User: What surface does this nanobody cover on its target, an ABC transporter from Proteiniborus ethanoligenes?
The target sequence, possibly a single domain, is MRQDAILFEDTLRNNITMYQDVPDEKVISILSKVGLDSYANHDSLDMLILEGGTNLSGGEKRRVTLARSCLYS
The starting nanobody is QVQLQESGGGLVQAGGSLRLSCAASGRTRYLANVGWFRQAPGKEREFVAAVGWGSDSIYYADSVKGRFTISRDNAKNTVFLQMNSLKPEDTAVYYCAGSVLFSISPEEEEYDYWGKGTQVTVSS

Predicted structure:
């Protein structure tokens, strides 16, 4: 990957799953594990992340990218 | 574009209650949280409360804790502010505001969408 921790203008779900068919319950579980408990629910999965994660704090960006890594490790 | 429309303002006696509504329309998927600000005559606009649009986060300004309750109805794209034990100093124009930021902020500069406001007047 040319840039570490790339976040796209898309949903929280798609930024974690990278468009793979992953059950929402698994995505929610991973969000809890990485410390994003406030977003570990079905409604939050459809929240929109803006290009480069500009609407996230640095800690939130790091945890979303960690969730992605956990899913594909 | 997101449009926010407040309703429920009016005149109420001190000690009374009032419920404000904020209906969101348009590209509501851009909202990450919605809240309320208020501005009394001659004063700066101040934060009141906010709730996550999809998250369980809720924050209140110290001046309204225990008296005001913010809630949402996702099916109706609506946020409510239940105001109890109203005081004359609660008199203000109340604005609904929406933010794309996931974290709730009390700073008005962090809010991207604003309603036109609804007047709340609390008589002594």
């Amino acid at each position: 990957m040319r840039q570490d921790a790339i976040l796209f203008e898309d949903t929280l779900r798609n930024n974690i799953t990278m468009y793979q068919d992953v059950p929402d319950e698994k995505v929610i579980s991973i969000l809890s594990k990485v410390g994003l408990d406030s977003y570990a629910n079905h409604d939050s999965l459809d929240m929109l992340i803006l290009e480069g994660g500009t609407n996230l704090s640095g800690g939130e960006k790091r945890r979303v990218t960690l969730a992605r890594s956990c899913l594909y490790s | 574009q997101v449009q926010l429309q407040e309703s429920g303002g009016g005149l109420v006696q001190a000690g009374g209650s009032l419920r404000l509504s904020c209906a969101a329309s348009g590209r509501t998927r851009y909202l990450a949280n919605v809240g309320w600000f208020r501005q009394a005559p001659g004063k700066e606009r101040e934060f009141v409360a906010a709730v996550g649009w999809g998250s369980d986060s809720i924050y209140y300004a110290d001046s309204v804790k225990g008296r005001f309750t913010i809630s949402r109805d996702n099916a109706k794209n609506t946020v409510f502010l239940q105001m109890n034990s109203l005081k004359p100093e609660d008199t203000a124009v109340y604005y609904c505001a929406g933010s794309v930021l996931f974290s709730i902020s009390p700073e008005e500069e962090e809010y991207d969408y604003w309603g036109k406001g609804t007047q709340v007047t609390v008589s002594s």

Reply: It covers a patch of loops and helix around target Tyr39, Met47 to Leu50, Asn55 and Leu56, with acidic Glu9, Asp43 and Glu60 also in contact. Numbering runs sequentially along each chain, with no antibody scheme. Every structure and change in binding here is computed, not measured.

User: Binder Phe102, in CDR3, lies against target Tyr39, Met47, Leu48, Ile49, Asn55 and Leu56, with backbone hydrogen bonds to Tyr39 and Asn55. Briefly, what does p.Phe102Tyr do to binding?

Reply: It has no clear predicted effect, so the starting design remains the current lead. The new hydroxyl bonds to the backbone of target Met47, but contact with Ile49 goes, and binder Val100 leaves target Leu50. These changes may cancel.

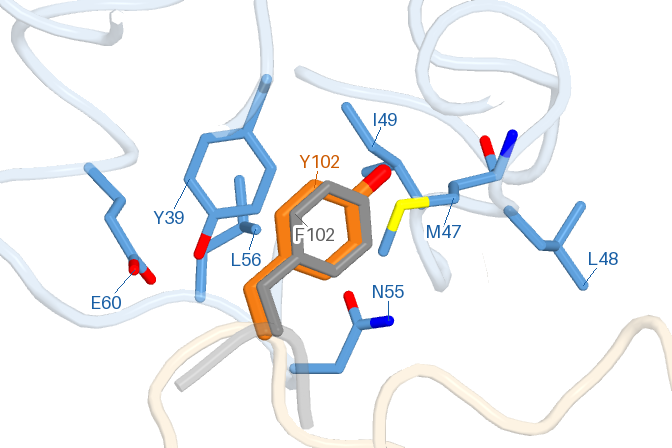
The mutation p.Phe102Tyr is shown with the old side chain gray, the new one orange and target residues, including Tyr39, Met47 and Ile49, blue. Dashes in these pictures mark polar contacts in a single prediction; a bond that most other predictions lack is treated as absent in the text.

User: Does p.Phe102Ile, which removes that well-surrounded ring, bind more tightly than the current lead?

Reply: No, predicted binding is weaker, and no reliable bound arrangement emerges. A shorter, branched side chain probably cannot fill the space that either aromatic ring occupies.

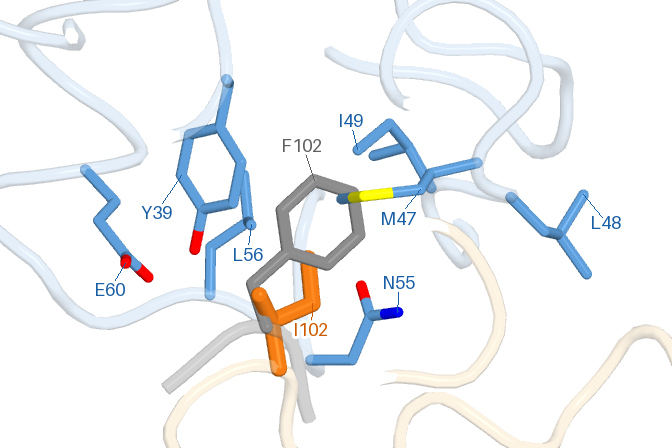
Here p.Phe102Ile appears with target Tyr39, Ile49 and Leu56.

User: Binder Tyr30, in CDR1, hydrogen-bonds to target Glu9 and rests on Leu48 and Leu50. Is p.Tyr30Ile + p.Phe102Met predicted to strengthen or weaken binding?

Reply: It is predicted to weaken it, and the candidate cannot be placed with confidence. Losing both rings may remove too much packing, though neither mutation can be blamed alone.

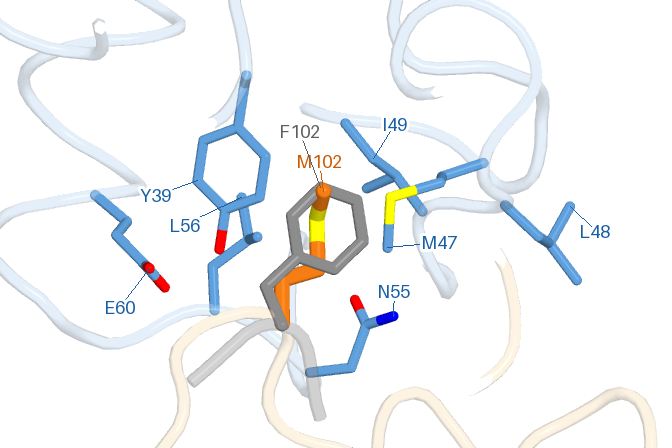
The p.Phe102Met mutation is drawn with target Tyr39, Met47 and Leu56.

User: Binder Glu110, in CDR3, has no consistent target contact. Does p.Glu110Leu cost us anything?

Reply: There is no cost; predicted binding holds, but the mutation is not kept. Leucine makes no lasting contact either. Hydrogen bonds appear from binder Ser55, Asp56 and Ser57 to target Ser44, Asn41 and Ser38, respectively, without evident benefit.

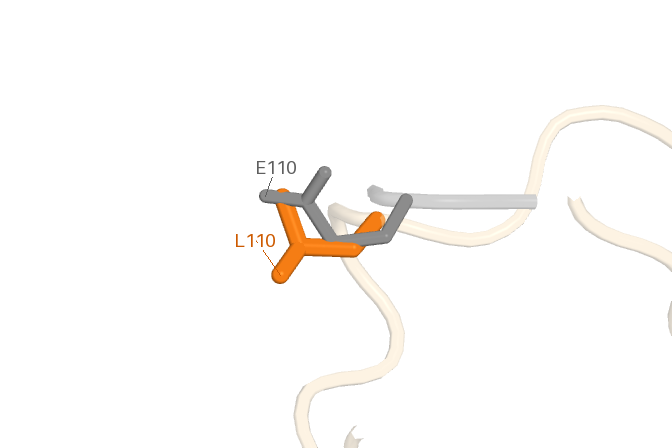
For p.Glu110Leu, no target residue is near enough to draw.

User: Binder Val100, in CDR3, touches target Leu50 and makes a backbone hydrogen bond to Asn55. How does p.Val100Trp affect binding?

Reply: It impairs predicted binding. There is no dependable pose to inspect, but the bulky indole may not fit beside target Leu50.

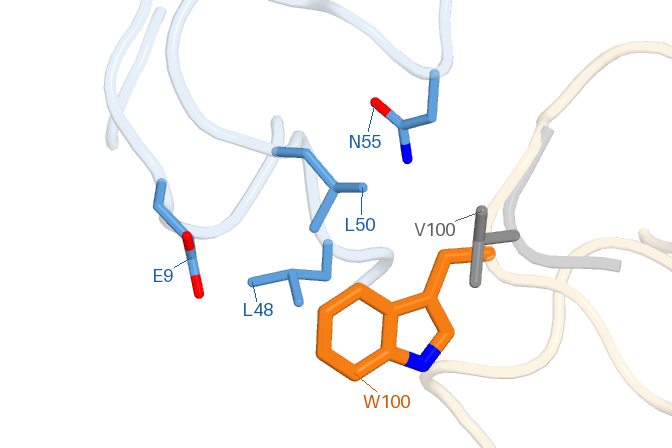
This view shows p.Val100Trp with target Glu9, Leu48, Leu50 and Asn55.

User: Next door, binder Leu101 leans on target Asn55. Does p.Val100Tyr + p.Leu101Thr bind more tightly than the current lead?

Reply: No, computed binding is weaker, and the placement is uncertain. Another large ring at position 100 may crowd the interface, although the threonine could also contribute.

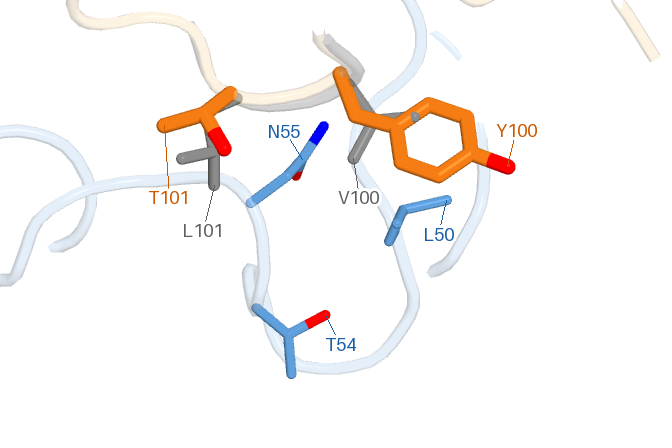
The pair p.Val100Tyr + p.Leu101Thr appears with target Leu50, Thr54 and Asn55.

User: Binder Gly54, in CDR2, makes a backbone hydrogen bond to target Ser44. Should p.Gly54Tyr strengthen or weaken binding?

Reply: It is predicted to strengthen it greatly, and this candidate becomes the current lead. Tyrosine gives up that bond but settles against target Asp43, Asp46 and Met47. Having a side chain probably adds buried surface and may steady a flexible loop.

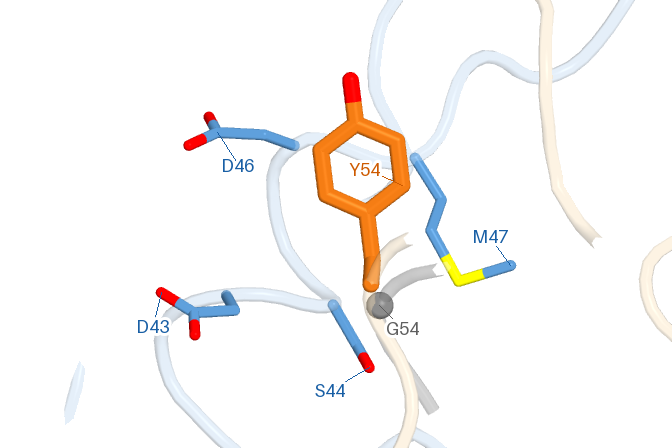
Here p.Gly54Tyr is drawn with target Asp43, Ser44, Asp46 and Met47.

User: Binder Arg29, in CDR1, only grazes target Leu48. Does p.Arg29Ser cost anything?

Reply: Yes, much predicted binding is lost. Serine still grazes Leu48, while binder Tyr30 loses contact with target Leu50. Arginine may help position CDR1, but the contacts hardly explain so large a drop.

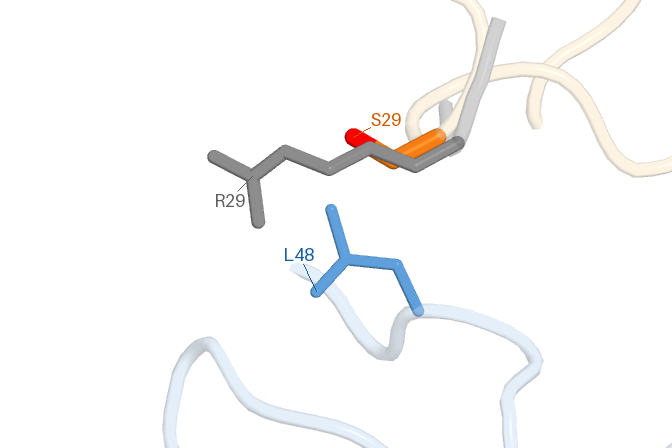
The mutation p.Arg29Ser is shown beside target Leu48.

User: Binder Ala32, in CDR1, just reaches target Met47, and binder Ser103, in CDR3, hydrogen-bonds to target Glu60. What does p.Ala32Leu + p.Ser103Arg do?

Reply: It severely impairs predicted binding. Leucine presses against Met47, but arginine loses the hydrogen bond and merely brushes target Tyr39 and Glu60. Binder Ser55 also comes off Tyr39. Either larger side chain might displace the loops, and a nearby opposite charge does not guarantee a salt bridge.

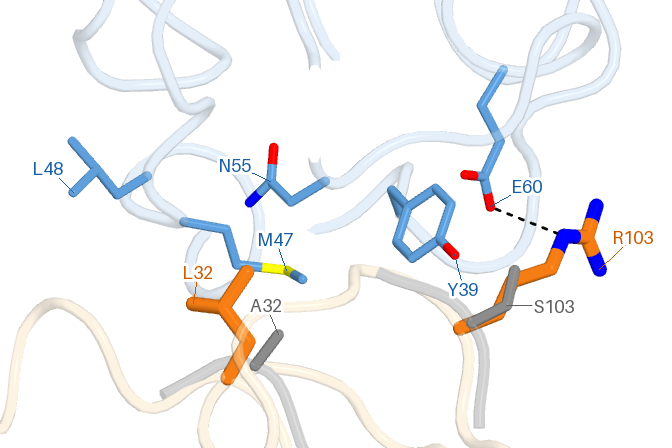
This view shows p.Ala32Leu + p.Ser103Arg with target Tyr39, Met47 and Glu60.

User: Binder Leu101 still sits against target Asn55. Does p.Leu101Gln bind more tightly than the current lead?

Reply: Yes, it is predicted to bind more tightly, and it is carried forward with Tyr54. Glutamine touches the same residue, so the contacts do not explain the gain. A polar amide may suit this asparagine neighbour better.

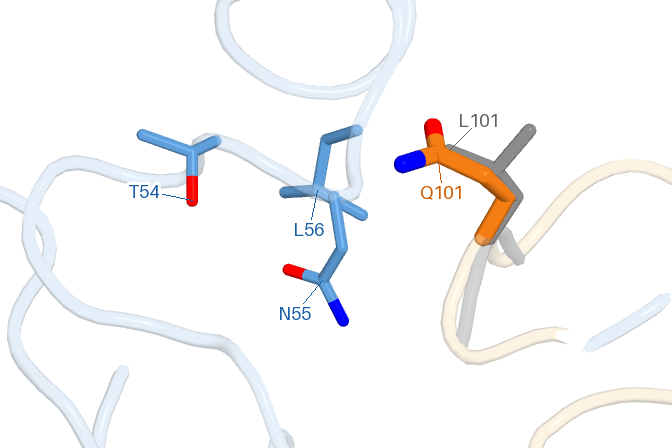
Here p.Leu101Gln appears with target Thr54, Asn55 and Leu56.

User: At that same contact with target Asn55, would p.Gln101Tyr strengthen or weaken binding?

Reply: Neither; predicted binding stays about the same, and glutamine remains. Tyrosine also rests on Asn55, suggesting that the position accepts different long side chains with polar tips.

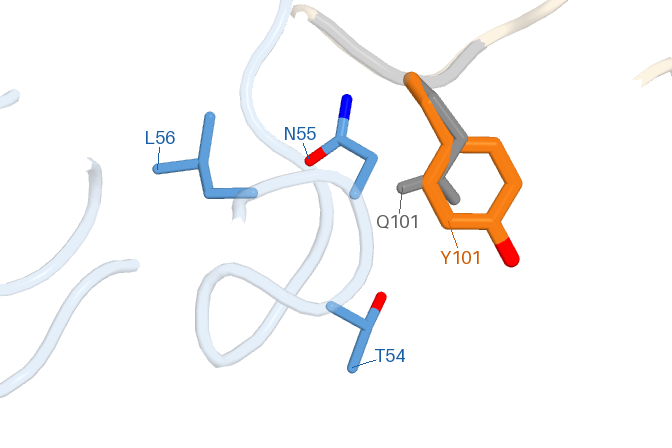
The mutation p.Gln101Tyr is drawn with target Thr54, Asn55 and Leu56.

User: Does p.Ala32Phe, at the binder's glancing contact with target Met47, cost us anything?

Reply: Yes, predicted binding falls sharply, and no convincing complex forms. Position 32 probably has little spare room, which would also fit the earlier candidate carrying leucine there.

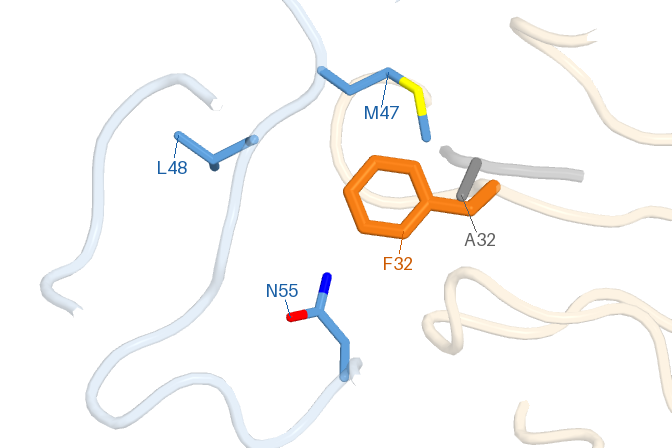
This view shows p.Ala32Phe with target Met47, Leu48 and Asn55.

User: Binder Tyr54 lies against target Asp43, Asp46 and Met47. Briefly, what does p.Tyr54Ala do?

Reply: It has essentially no predicted effect, and tyrosine stays. Alanine still touches Asp43 and Met47 and restores the backbone bond to target Ser44, while binder Asp56 and target Ser38 gain a bond between their backbones. The earlier gain may owe more to replacing glycine than to adding a ring.

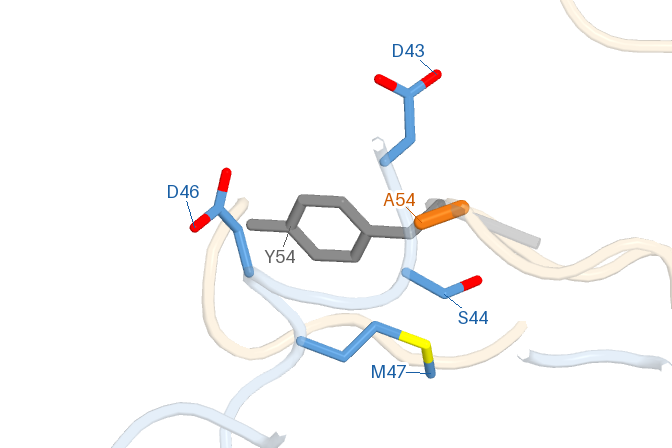
Here p.Tyr54Ala appears with target Asp43, Ser44, Asp46 and Met47.

User: In CDR2, binder Ser55 rests on target Tyr39, and binder Ser57 skims target Ser38. Does p.Ser55Gly + p.Ser57Arg bind more tightly than the current lead?

Reply: Yes, modelled binding is tighter, and both mutations are kept. Gly55 makes a backbone hydrogen bond to target Asp43, and Arg57 stretches across target Ser38, Tyr39 and Met47. Binder framework Arg72 also gains a salt bridge to Asp43. Glycine may let the loop adjust while arginine covers more surface, but their contributions cannot be separated.

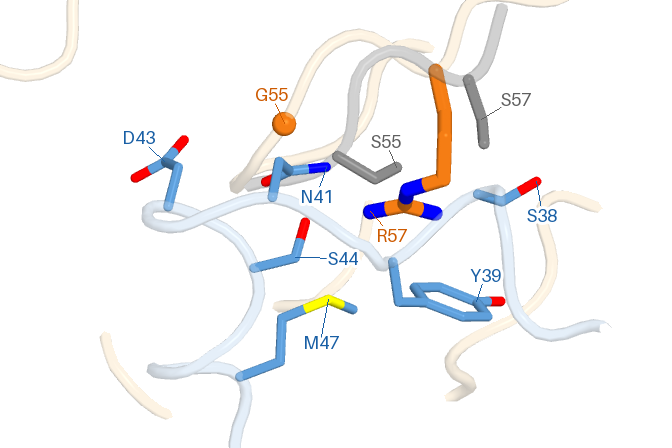
The pair p.Ser55Gly + p.Ser57Arg is drawn with target Ser38, Tyr39, Asp43 and Met47.

User: Binder Val100 still touches target Leu50 and bonds to Asn55. Is p.Val100Asn expected to strengthen or weaken binding?

Reply: It is expected to weaken it. Both contacts persist, but a polar amide is probably a poorer partner than valine for the hydrophobic leucine.

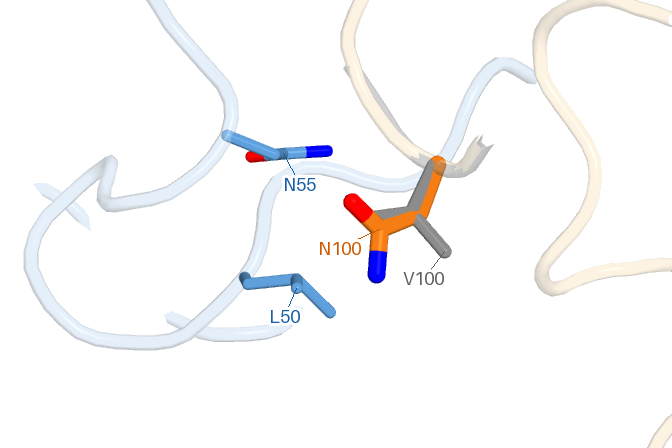
The mutation p.Val100Asn is shown with target Leu50 and Asn55.

User: Is there a cost to p.Gln101Pro, where the binder meets target Asn55?

Reply: Yes, the predicted loss is large, with no trustworthy pose. Proline restricts the backbone and may distort the stretch where binder Val100 and Phe102 hydrogen-bond to Asn55.

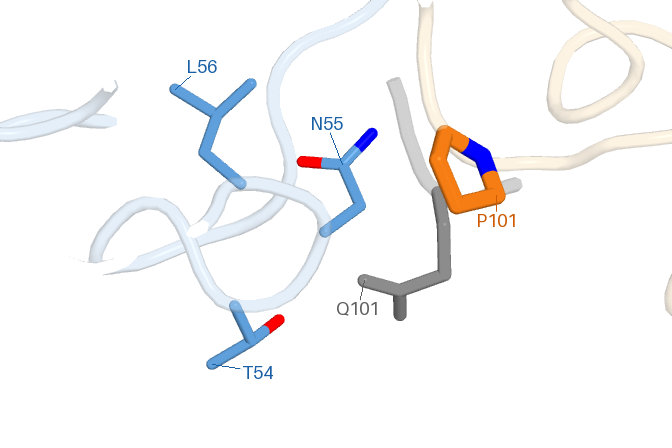
Here p.Gln101Pro appears with target Thr54, Asn55 and Leu56.

User: Binder Tyr30 contacts target Glu9, Leu48 and Leu50, while binder Gly55 bonds to target Asp43. How does p.Tyr30Trp + p.Gly55Asp affect binding?

Reply: It greatly impairs predicted binding. Tryptophan keeps only Leu48, and aspartate makes just faint contact with target Asn41, Ser44 and Met47. Binder Arg72 loses its salt bridge, and binder Val100 leaves target Leu50. The missing tyrosine hydroxyl or repulsion near target Asp43 could each matter.

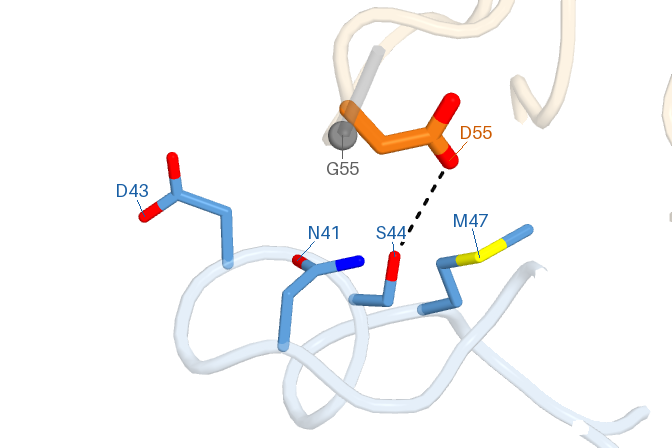
The p.Gly55Asp mutation is drawn with target Asn41, Asp43, Ser44 and Met47.

User: Does p.Tyr54Leu cost anything where the binder's ring meets target Asp43, Asp46 and Met47?

Reply: No, computed binding holds, and the current lead is unchanged. Leucine touches the same residues, again suggesting that a ring is unnecessary.

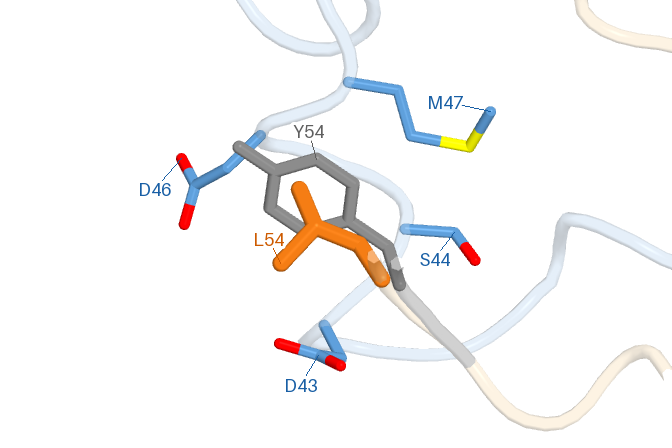
This view shows p.Tyr54Leu with target Asp43, Ser44, Asp46 and Met47.

User: Which design comes out best overall?

Reply: The one carrying p.Gly54Tyr + p.Ser55Gly + p.Ser57Arg + p.Leu101Gln. It is predicted to bind far better than the start, with a confidently modelled interface.
Its sequence is QVQLQESGGGLVQAGGSLRLSCAASGRTRYLANVGWFRQAPGKEREFVAAVGWYGDRIYYADSVKGRFTISRDNAKNTVFLQMNSLKPEDTAVYYCAGSVQFSISPEEEEYDYWGKGTQVTVSS

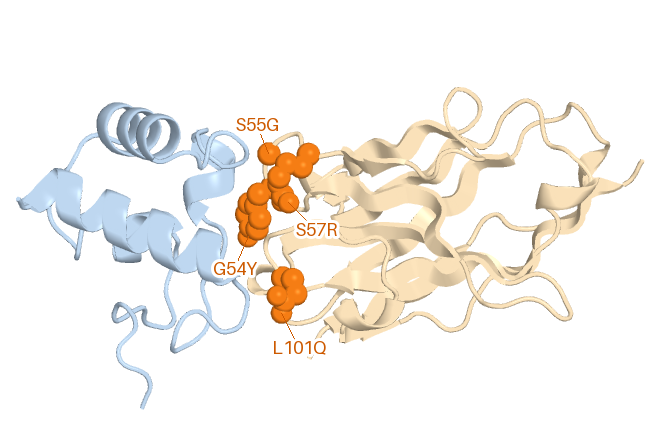
The whole final complex shows the target in pale blue and the binder in pale orange, with side chains that differ from the start as orange spheres.

User: What does this target want from a binder?

Reply: In CDR3, the predictions favor an aromatic ring at 102, among target Tyr39, Met47, Leu48 and Leu56. Around it they favor compact, hydrophobic valine at 100 and glutamine or tyrosine at 101, with Ser103 retained for its bond to target Glu60. In CDR2, they favor a side chain at 54, where alanine, leucine and tyrosine serve similarly, and Gly55 together with Arg57, a pairing that comes with a salt bridge from binder Arg72 to target Asp43. In CDR1, they favor keeping Arg29, a small Ala32, and Tyr30 against target Glu9, Leu48 and Leu50.

They argue against phenylalanine at binder position 32, serine at 29, tryptophan or asparagine at 100, proline at 101 and isoleucine at 102. Replacing Tyr30, or placing aspartate at 55 or arginine at 103, also looks risky, though that evidence comes only from paired mutations.